# Fitting a nanobody to a type III secretion chaperone

A surface that mixes opposite charges with exposed hydrocarbon poses an awkward problem, since a side chain that suits one residue may conflict with the next. The site on this type III secretion system chaperone from Hyphomicrobiales was such a surface, with arginines, carboxylates and leucines close together on its strands and loops. All structures and binding effects described here were computed, and none was measured.

Target sequence: MTDLEFLTSLIAEVGTRDDDIAGVLRTSPNSWLVRFADVDVEIEHQASRDRLVFASVIGPTLAGNREAVLEALLCYGFLWRQTGGMRMALTEPGGDVLQLFDLEAARIDLATLTNVVVNMADNTRNWRVFLAAAADAGSIAAPAQAPAVDSMIRI

Starting nanobody: QVQLVESGGGPVEAGGSLRLSCAASGRTSDIALMAWFRQAPGKEREFLSVLKWRFGTASIADSVKGRFTMSRDPAKITVYLQMNGLKPEDTAVYYCAALDLGGKYDGPSEEAYGDWGQGTQVTVSS

The two are predicted to dock like this:
């Protein structure tokens, strides 16, 4: 079982590795926030399987194009091999779109942790652009691609 | 600095419901957590709930879980405490608090929070 104080120290160091990170805050004994100017990435340790779960908020869906947005999110889930397990979910029916990722906490290192957090922040921004474009167009007929697979690839 | 103003307190009958509001102003972009506490006469201040601002998700203290819920309205920069099934022992002054990234989280400890409202009185009659 990975030590929570070790994880706290490692996650605090993430704040020194990217100029865009405004700060790091421990939010519970087993959870932390890494804050960018426009994105928070939450990290939670799941003791039952010794995993780190990462989350960020993309934002709400709009009623006018909600079905098309949900279809794009489901299609993104099919690409799980290419995304390394990055995926989208709703918090609840009608709720916000969340981005999720997880990996083993055992042997986690600073480089991997930093890459996941930074890539999640970047991917959050890309999906926000997609959601905004879908809302403005009022249409989903052009699968303006969900951000290109290469831009979503992790680690 | 963040300024916090609570409202919505007052008298209520046992078994009743009440919704408290806490509006934030000032340097609100720095807020990471918002919390509710309460203090009954002669008692220590008690942690009730905390909300992660940019996520909108909240955790509720076990003592009030199932009766109290916390939520936010990001457009009004406001958090709410919905209190249901109120009991005379819920009589207290209720405080809103905020923690920015400069703070050190300490869970239920009031010392973690740097900004506080003036409080709003809730009085539950039997």
């Amino acid at each position: 079982m990975t030590d929570l104080e070790f994880l706290t120290s490692l996650i605090a160091e993430v704040g020194t590795r990217d100029d865009d990170i405004a700060g790091v805050l421990r939010t519970s004994p087993n959870s932390w926030l890494v804050r960018f100017a426009d994105v928070d990435v939450e990290i939670e340790h799941q003791a039952s399987r010794d995993r780190l779960v990462f989350a960020s908020v993309i934002g709400p869906t709009l009623a006018g194009n909600r079905e098309a947005v949900l279809e794009a999110l489901l299609c993104y889930g099919f690409l799980w091999r290419q995304t390394g397990g990055m995926r989208m979910a709703l918090t609840e029916p009608g709720g916000d779109v969340l981005q999720l990722f997880d990996l083993e906490a055992a042997r986690i290192d600073l480089a991997t942790l930093t890459n996941v957090v930074v890539n999640m922040a970047d991917n959050t921004r890309n999906w926000r652009v997609f959601l905004a474009a879908a809302a403005d167009a009022g249409s989903i007929a052009a699968p303006a691609q969900a951000p290109a697979v290469d831009s979503m690839i992790r680690i | 600095q963040v300024q916090l103003v609570e409202s919505g307190g007052g008298p209520v009958e046992a078994g009743g419901s009440l919704r408290l509001s806490c509006a934030a102003s000032g340097r609100t972009s720095d807020i990471a957590l918002m919390a509710w506490f309460r203090q009954a006469p002669g008692k220590e201040r008690e942690f009730l709930s905390v909300l992660k601002w940019r996520f909108g998700t909240a955790s509720i203290a076990d003592s009030v879980k199932g009766r109290f819920t916390m939520s936010r309205d990001p457009a009004k920069i406001t958090v709410y405490l919905q209190m249901n099934g109120l009991k005379p022992e819920d009589t207290a002054v209720y405080y809103c608090a905020a923690l920015d990234l400069g703070g050190k989280y300490d869970g239920p400890s009031e010392e973690a929070y740097g900004d506080w409202g003036q409080g709003t009185q809730v009085t539950v009659s039997s």

Residues are numbered sequentially along each chain, without an antibody numbering scheme. At the outset, the binder's CDR1 made backbone hydrogen bonds to target R35. In CDR2, K52 and R54 paired with target E42 and D40, while F55 lay against a patch including target V57 and L98. CDR3 rested around target L25. Each step was made from, and compared with, the best design so far, called the parent.

## Step 1: R54F

With R54F in CDR2, predicted affinity was far lower. The arginine had formed a salt bridge with target D40 and hydrogen bonds to the backbone of target F36 and A37, despite the like charge of target R35 nearby. Phenylalanine could supply neither interaction, and the variant could not be placed reliably.

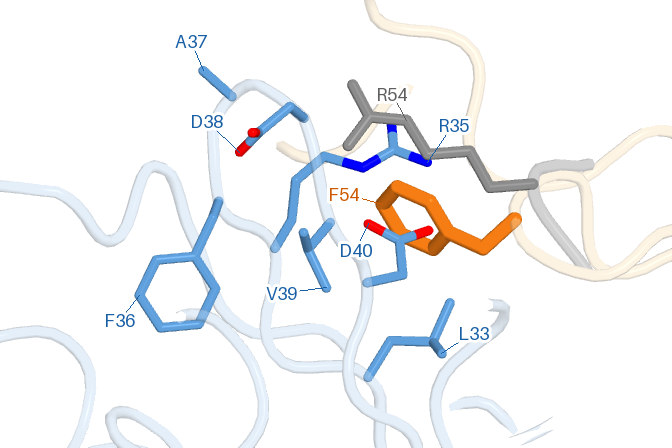
R54F laid onto the parent's pose near target R35, F36, A37 and D40, with the old side chain gray, the new one orange and target residues blue. These views use one predicted model apiece and draw its polar contacts as dashes; some don't hold up in repeat predictions, and the text doesn't count them.

## Step 2: K52H

K52H in CDR2 was predicted to be severely damaging. Lysine had made a salt bridge with target E42, whereas the variant had no dependable binding geometry. Histidine, shorter and mostly neutral, probably could not maintain that pairing.

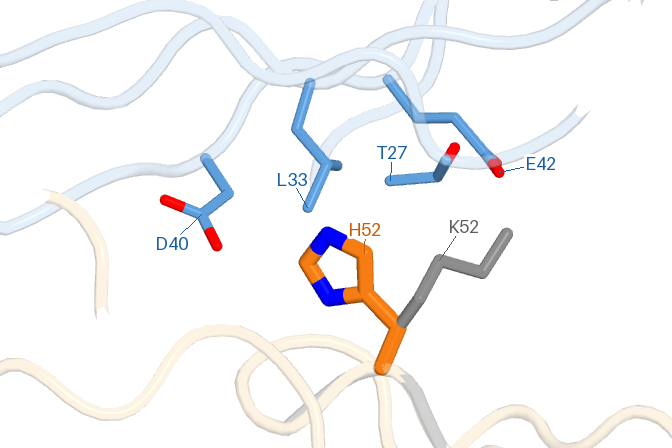
K52H laid onto the parent's pose near target L33, D40 and E42.

## Step 3: L101E

L101E in CDR3 was predicted to be tolerated, without gain, and the parent stayed. Leucine had rested on target A22 and R35. Glutamate only grazed R35, forming no salt bridge despite its opposite charge, and binder R54 and Y105 lost some packing. The leucine's contacts thus appeared dispensable.

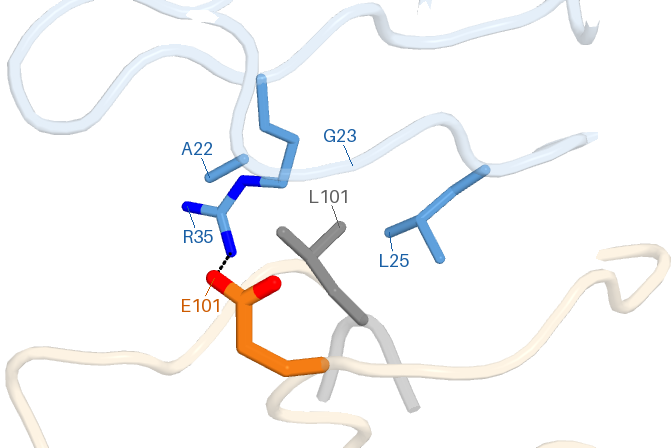
L101E beside target A22, G23, L25 and R35.

## Step 4: G107D

G107D in CDR3 was predicted to stabilize the complex, and this variant became the parent. Glycine had made no persistent contact, while aspartate lay against target R26, plausibly helped by charge attraction. Elsewhere, binder K52 traded packing on target E42 for target L33, and binder R54 and L101 reached target D38 and G23, respectively.

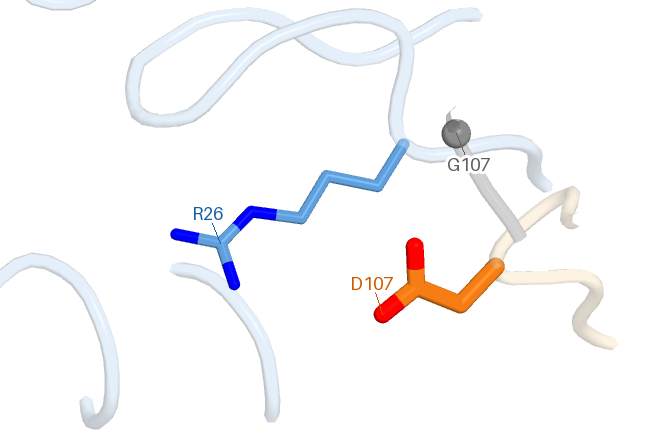
G107D beside target R26, with the old binder laid onto the new pose.

## Step 5: D106K

Predicted affinity was essentially unchanged by D106K in CDR3, which was not kept. Both residues made backbone-to-backbone hydrogen bonds with target V24 and R26, which may explain why reversing the charge mattered little. Position 106 lost its packing on target L25 and binder L101 left target A22, while binder P108 gained contact with target L25 and R26.

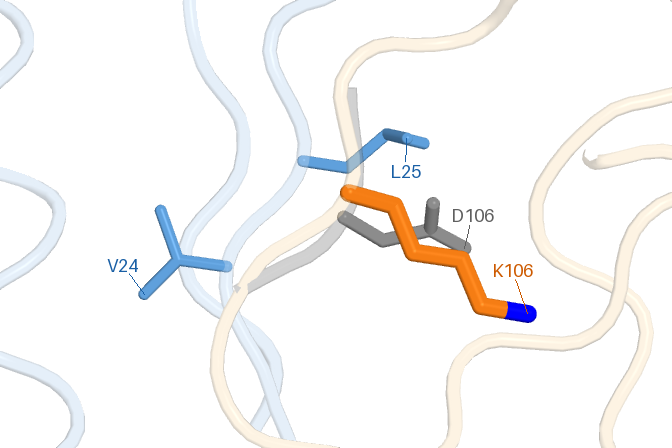
D106K beside target V24 and L25.

## Step 6: D106V

D106V was expected to help and was carried forward. Valine preserved both the backbone bonds and the packing on target L25. Its branched, nonpolar side chain favors an extended backbone and probably suited the neighboring leucine. Binder D107 also gained a salt bridge with target R26, although binder L101 lost contact with target A22.

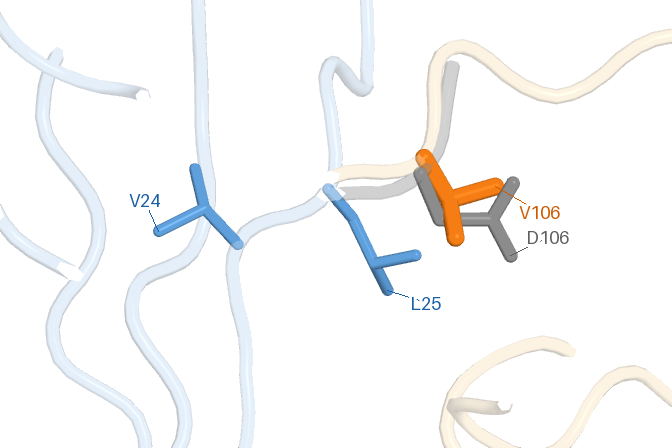
D106V beside target V24 and L25.

## Step 7: D100T+G102R+P108M

The CDR3 combination D100T+G102R+P108M was predicted to be advantageous and gave the next parent. Positions 100 and 102 had no lasting target contact before or after. Proline 108 had leaned on target R26, whereas methionine made a backbone-to-backbone hydrogen bond with it and touched target T27. Replacing proline frees a backbone NH, so longer strand pairing was a plausible cause, but no substitution was tested alone.

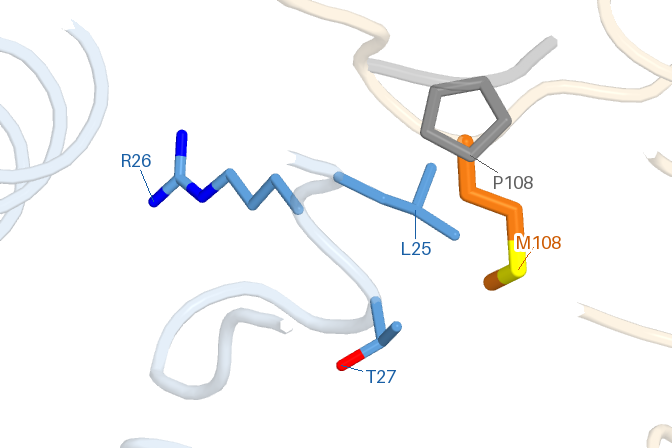
P108M beside target L25, R26 and T27.

## Step 8: A32I+R54N+Y105Q

A32I+R54N+Y105Q, spanning all three CDRs, was predicted to destabilize the complex greatly. The binder adopted a different pose. Position 32, formerly just brushing target L25 and R35, now met target L33. N54 bonded to target E42, abandoning the arginine's network around target D40. Y105 had lain against target T8, A12, V24 and R26, but glutamine scarcely reached target L25. The loss could not be assigned to one substitution.

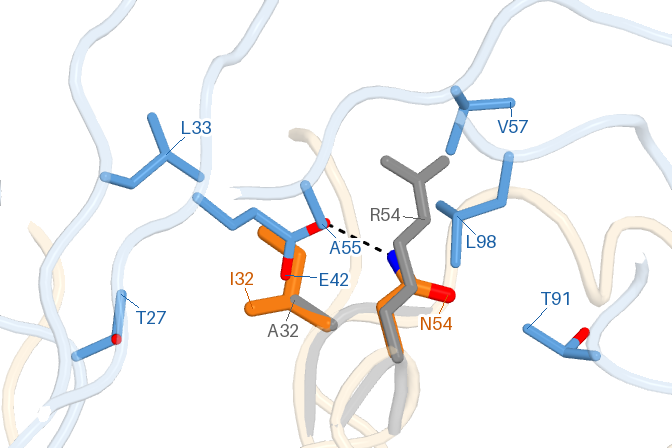
R54N and A32I near target L33, E42 and L98, with the old binder laid onto the new pose.

## Step 9: R54S

R54S was expected to hurt. Serine touched target D40 and hydrogen-bonded to it, but lost the salt bridge and the bonds to the backbone of target F36, A37 and V39. A small hydroxyl apparently replaced only part of what the long, charged arginine had offered.

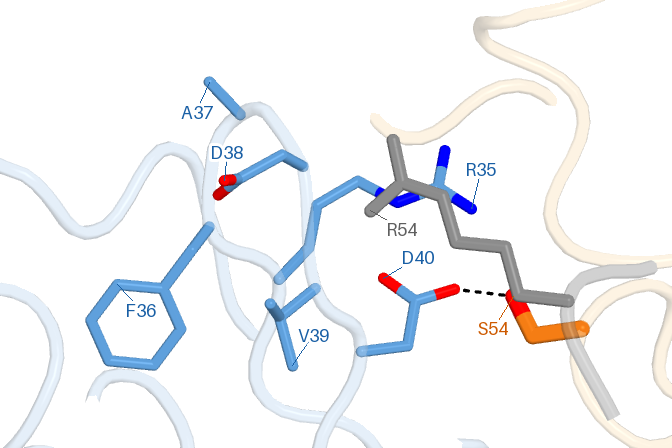
R54S beside the target segment from R35 to D40.

## Step 10: I31R

Predicted affinity was much lower with I31R in CDR1. The backbone bond from position 31 to target R35 survived, but the pose shifted. Binder D30 lost its bond to target R35, and binder R54 lost both its packing there and its bond to target F36. New contacts from binder M108 to target S28 and P29 did not compensate. Repulsion between the added arginine and target R35 may have driven the shift.

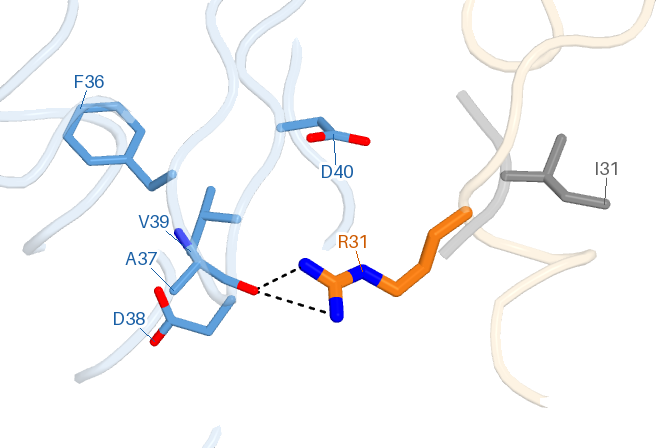
I31R near target F36 to D40, with the old binder laid onto the new pose.

## Step 11: R54Y+Y105K+D107S

R54Y+Y105K+D107S was predicted to be highly damaging. It removed the arginine paired with target D40, the ring lying against target T8 and A12, and the carboxylate beside target R26. No credible pose emerged, and the individual effects could not be separated.

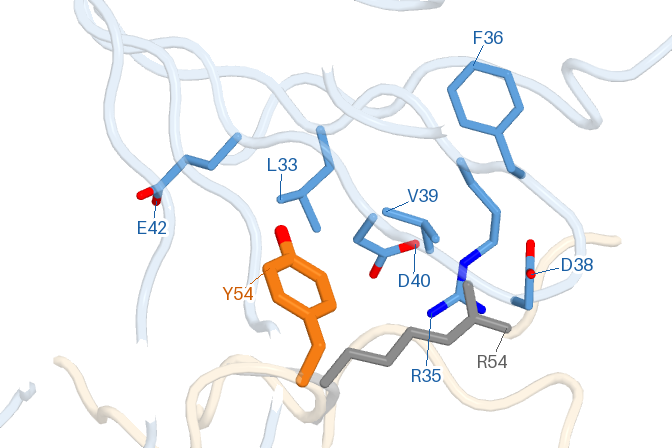
R54Y laid onto the parent's pose near target R35, D38 and D40.

## Step 12: R54D

R54D was expected to hurt badly. Aspartate put a negative charge beside target D40, the arginine's former partner, and lost the bonds to the target's loop backbone. A new salt bridge with target R128 was evidently inadequate compensation.

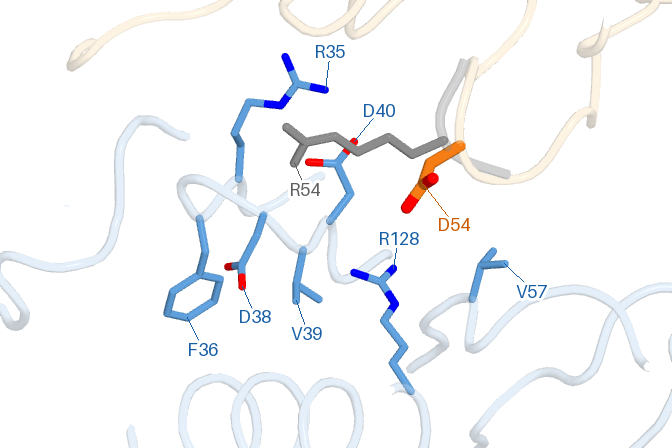
R54D among target R35, D40 and R128.

## Step 13: R54W

R54W was predicted to destabilize the complex severely, and its binding geometry was uncertain. Tryptophan is large and can donate a hydrogen bond, but its rigid, neutral ring probably could not engage both target D40 and the loop backbone as arginine had.

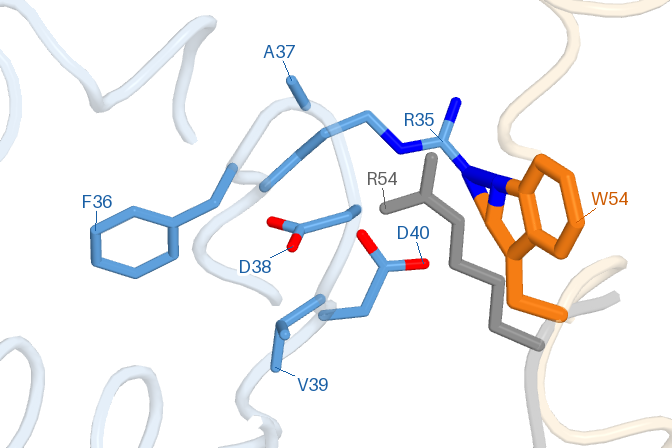
R54W beside the target segment from R35 to D40.

## Step 14: R54Y

For R54Y alone, predicted affinity was far lower, with no reliable placement on the target. Tyrosine's hydroxyl apparently could not replace the arginine's salt bridge and hydrogen bonds. This substitution could therefore have accounted for the loss in step 11, leaving its companions' effects unknown.

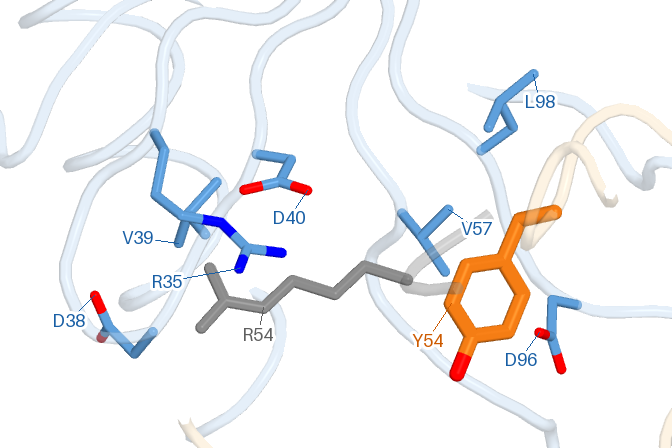
R54Y laid onto the parent's pose near target D40, V57 and L98.

## Step 15: R54Y+F55V+Y105L

R54Y+F55V+Y105L was predicted to be very damaging. Besides losing the arginine, the binder exchanged the ring against target V57 and L98, and the ring against target T8 and A12, for smaller aliphatic groups. No trustworthy pose resulted, but R54Y alone had done the same, so the rings' contributions remained unresolved.

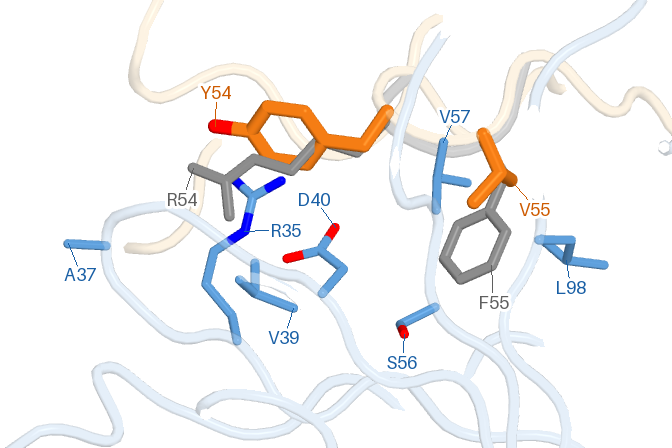
R54Y and F55V laid onto the parent's pose near target D40, V57 and L98.

## Step 16: L101P

With L101P in CDR3, predicted affinity was higher, and the substitution was kept. Leucine had touched target G23, V24 and R35, while proline retained only R35. Binder A32 gained packing on that arginine as binder R54 lost it. These contacts did not readily explain the gain, though proline may have stiffened the loop in a suitable shape.

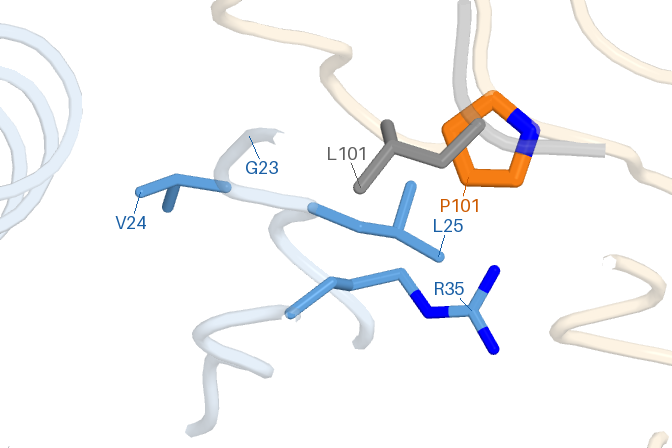
L101P beside target G23, V24, L25 and R35.

## The resulting design

The best design carried D100T+L101P+G102R+D106V+G107D+P108M, all in CDR3. Its interface was modelled with confidence, and its predicted affinity was far higher than that of the starting nanobody.

Final sequence: QVQLVESGGGPVEAGGSLRLSCAASGRTSDIALMAWFRQAPGKEREFLSVLKWRFGTASIADSVKGRFTMSRDPAKITVYLQMNGLKPEDTAVYYCAALTPRGKYVDMSEEAYGDWGQGTQVTVSS

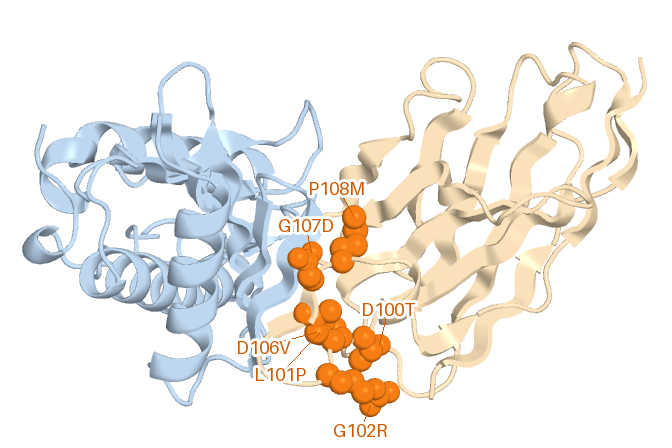
The whole final complex, with the target pale blue, the binder pale orange and side chains that differ from the start as orange spheres.

## What this target asked of a binder

The predictions favored long, positive side chains in CDR2 facing the target's carboxylates: lysine at 52 for E42, and arginine at 54 for D40 and the adjoining loop backbone. Aromatic, acidic and small polar replacements at 54 all lowered predicted affinity, as did histidine at 52. Binder F55 and Y105 provided broad aromatic packing, although neither was varied alone.

In CDR3, the favored design paired its backbone with target V24 and R26 through K104, V106 and M108. The predictions preferred valine at 106 against target L25, aspartate at 107 beside target R26, and proline at 101. Methionine at 108 was supported only as part of a combination.

In CDR1, the predictions favored preserving the backbone bonds from D30 and I31 to target R35, and avoiding arginine at 31. Opposite charge alone did not ensure a predicted benefit: glutamate at 101 barely reached target R35 and gained nothing, whereas aspartate at 107 lay directly against its partner.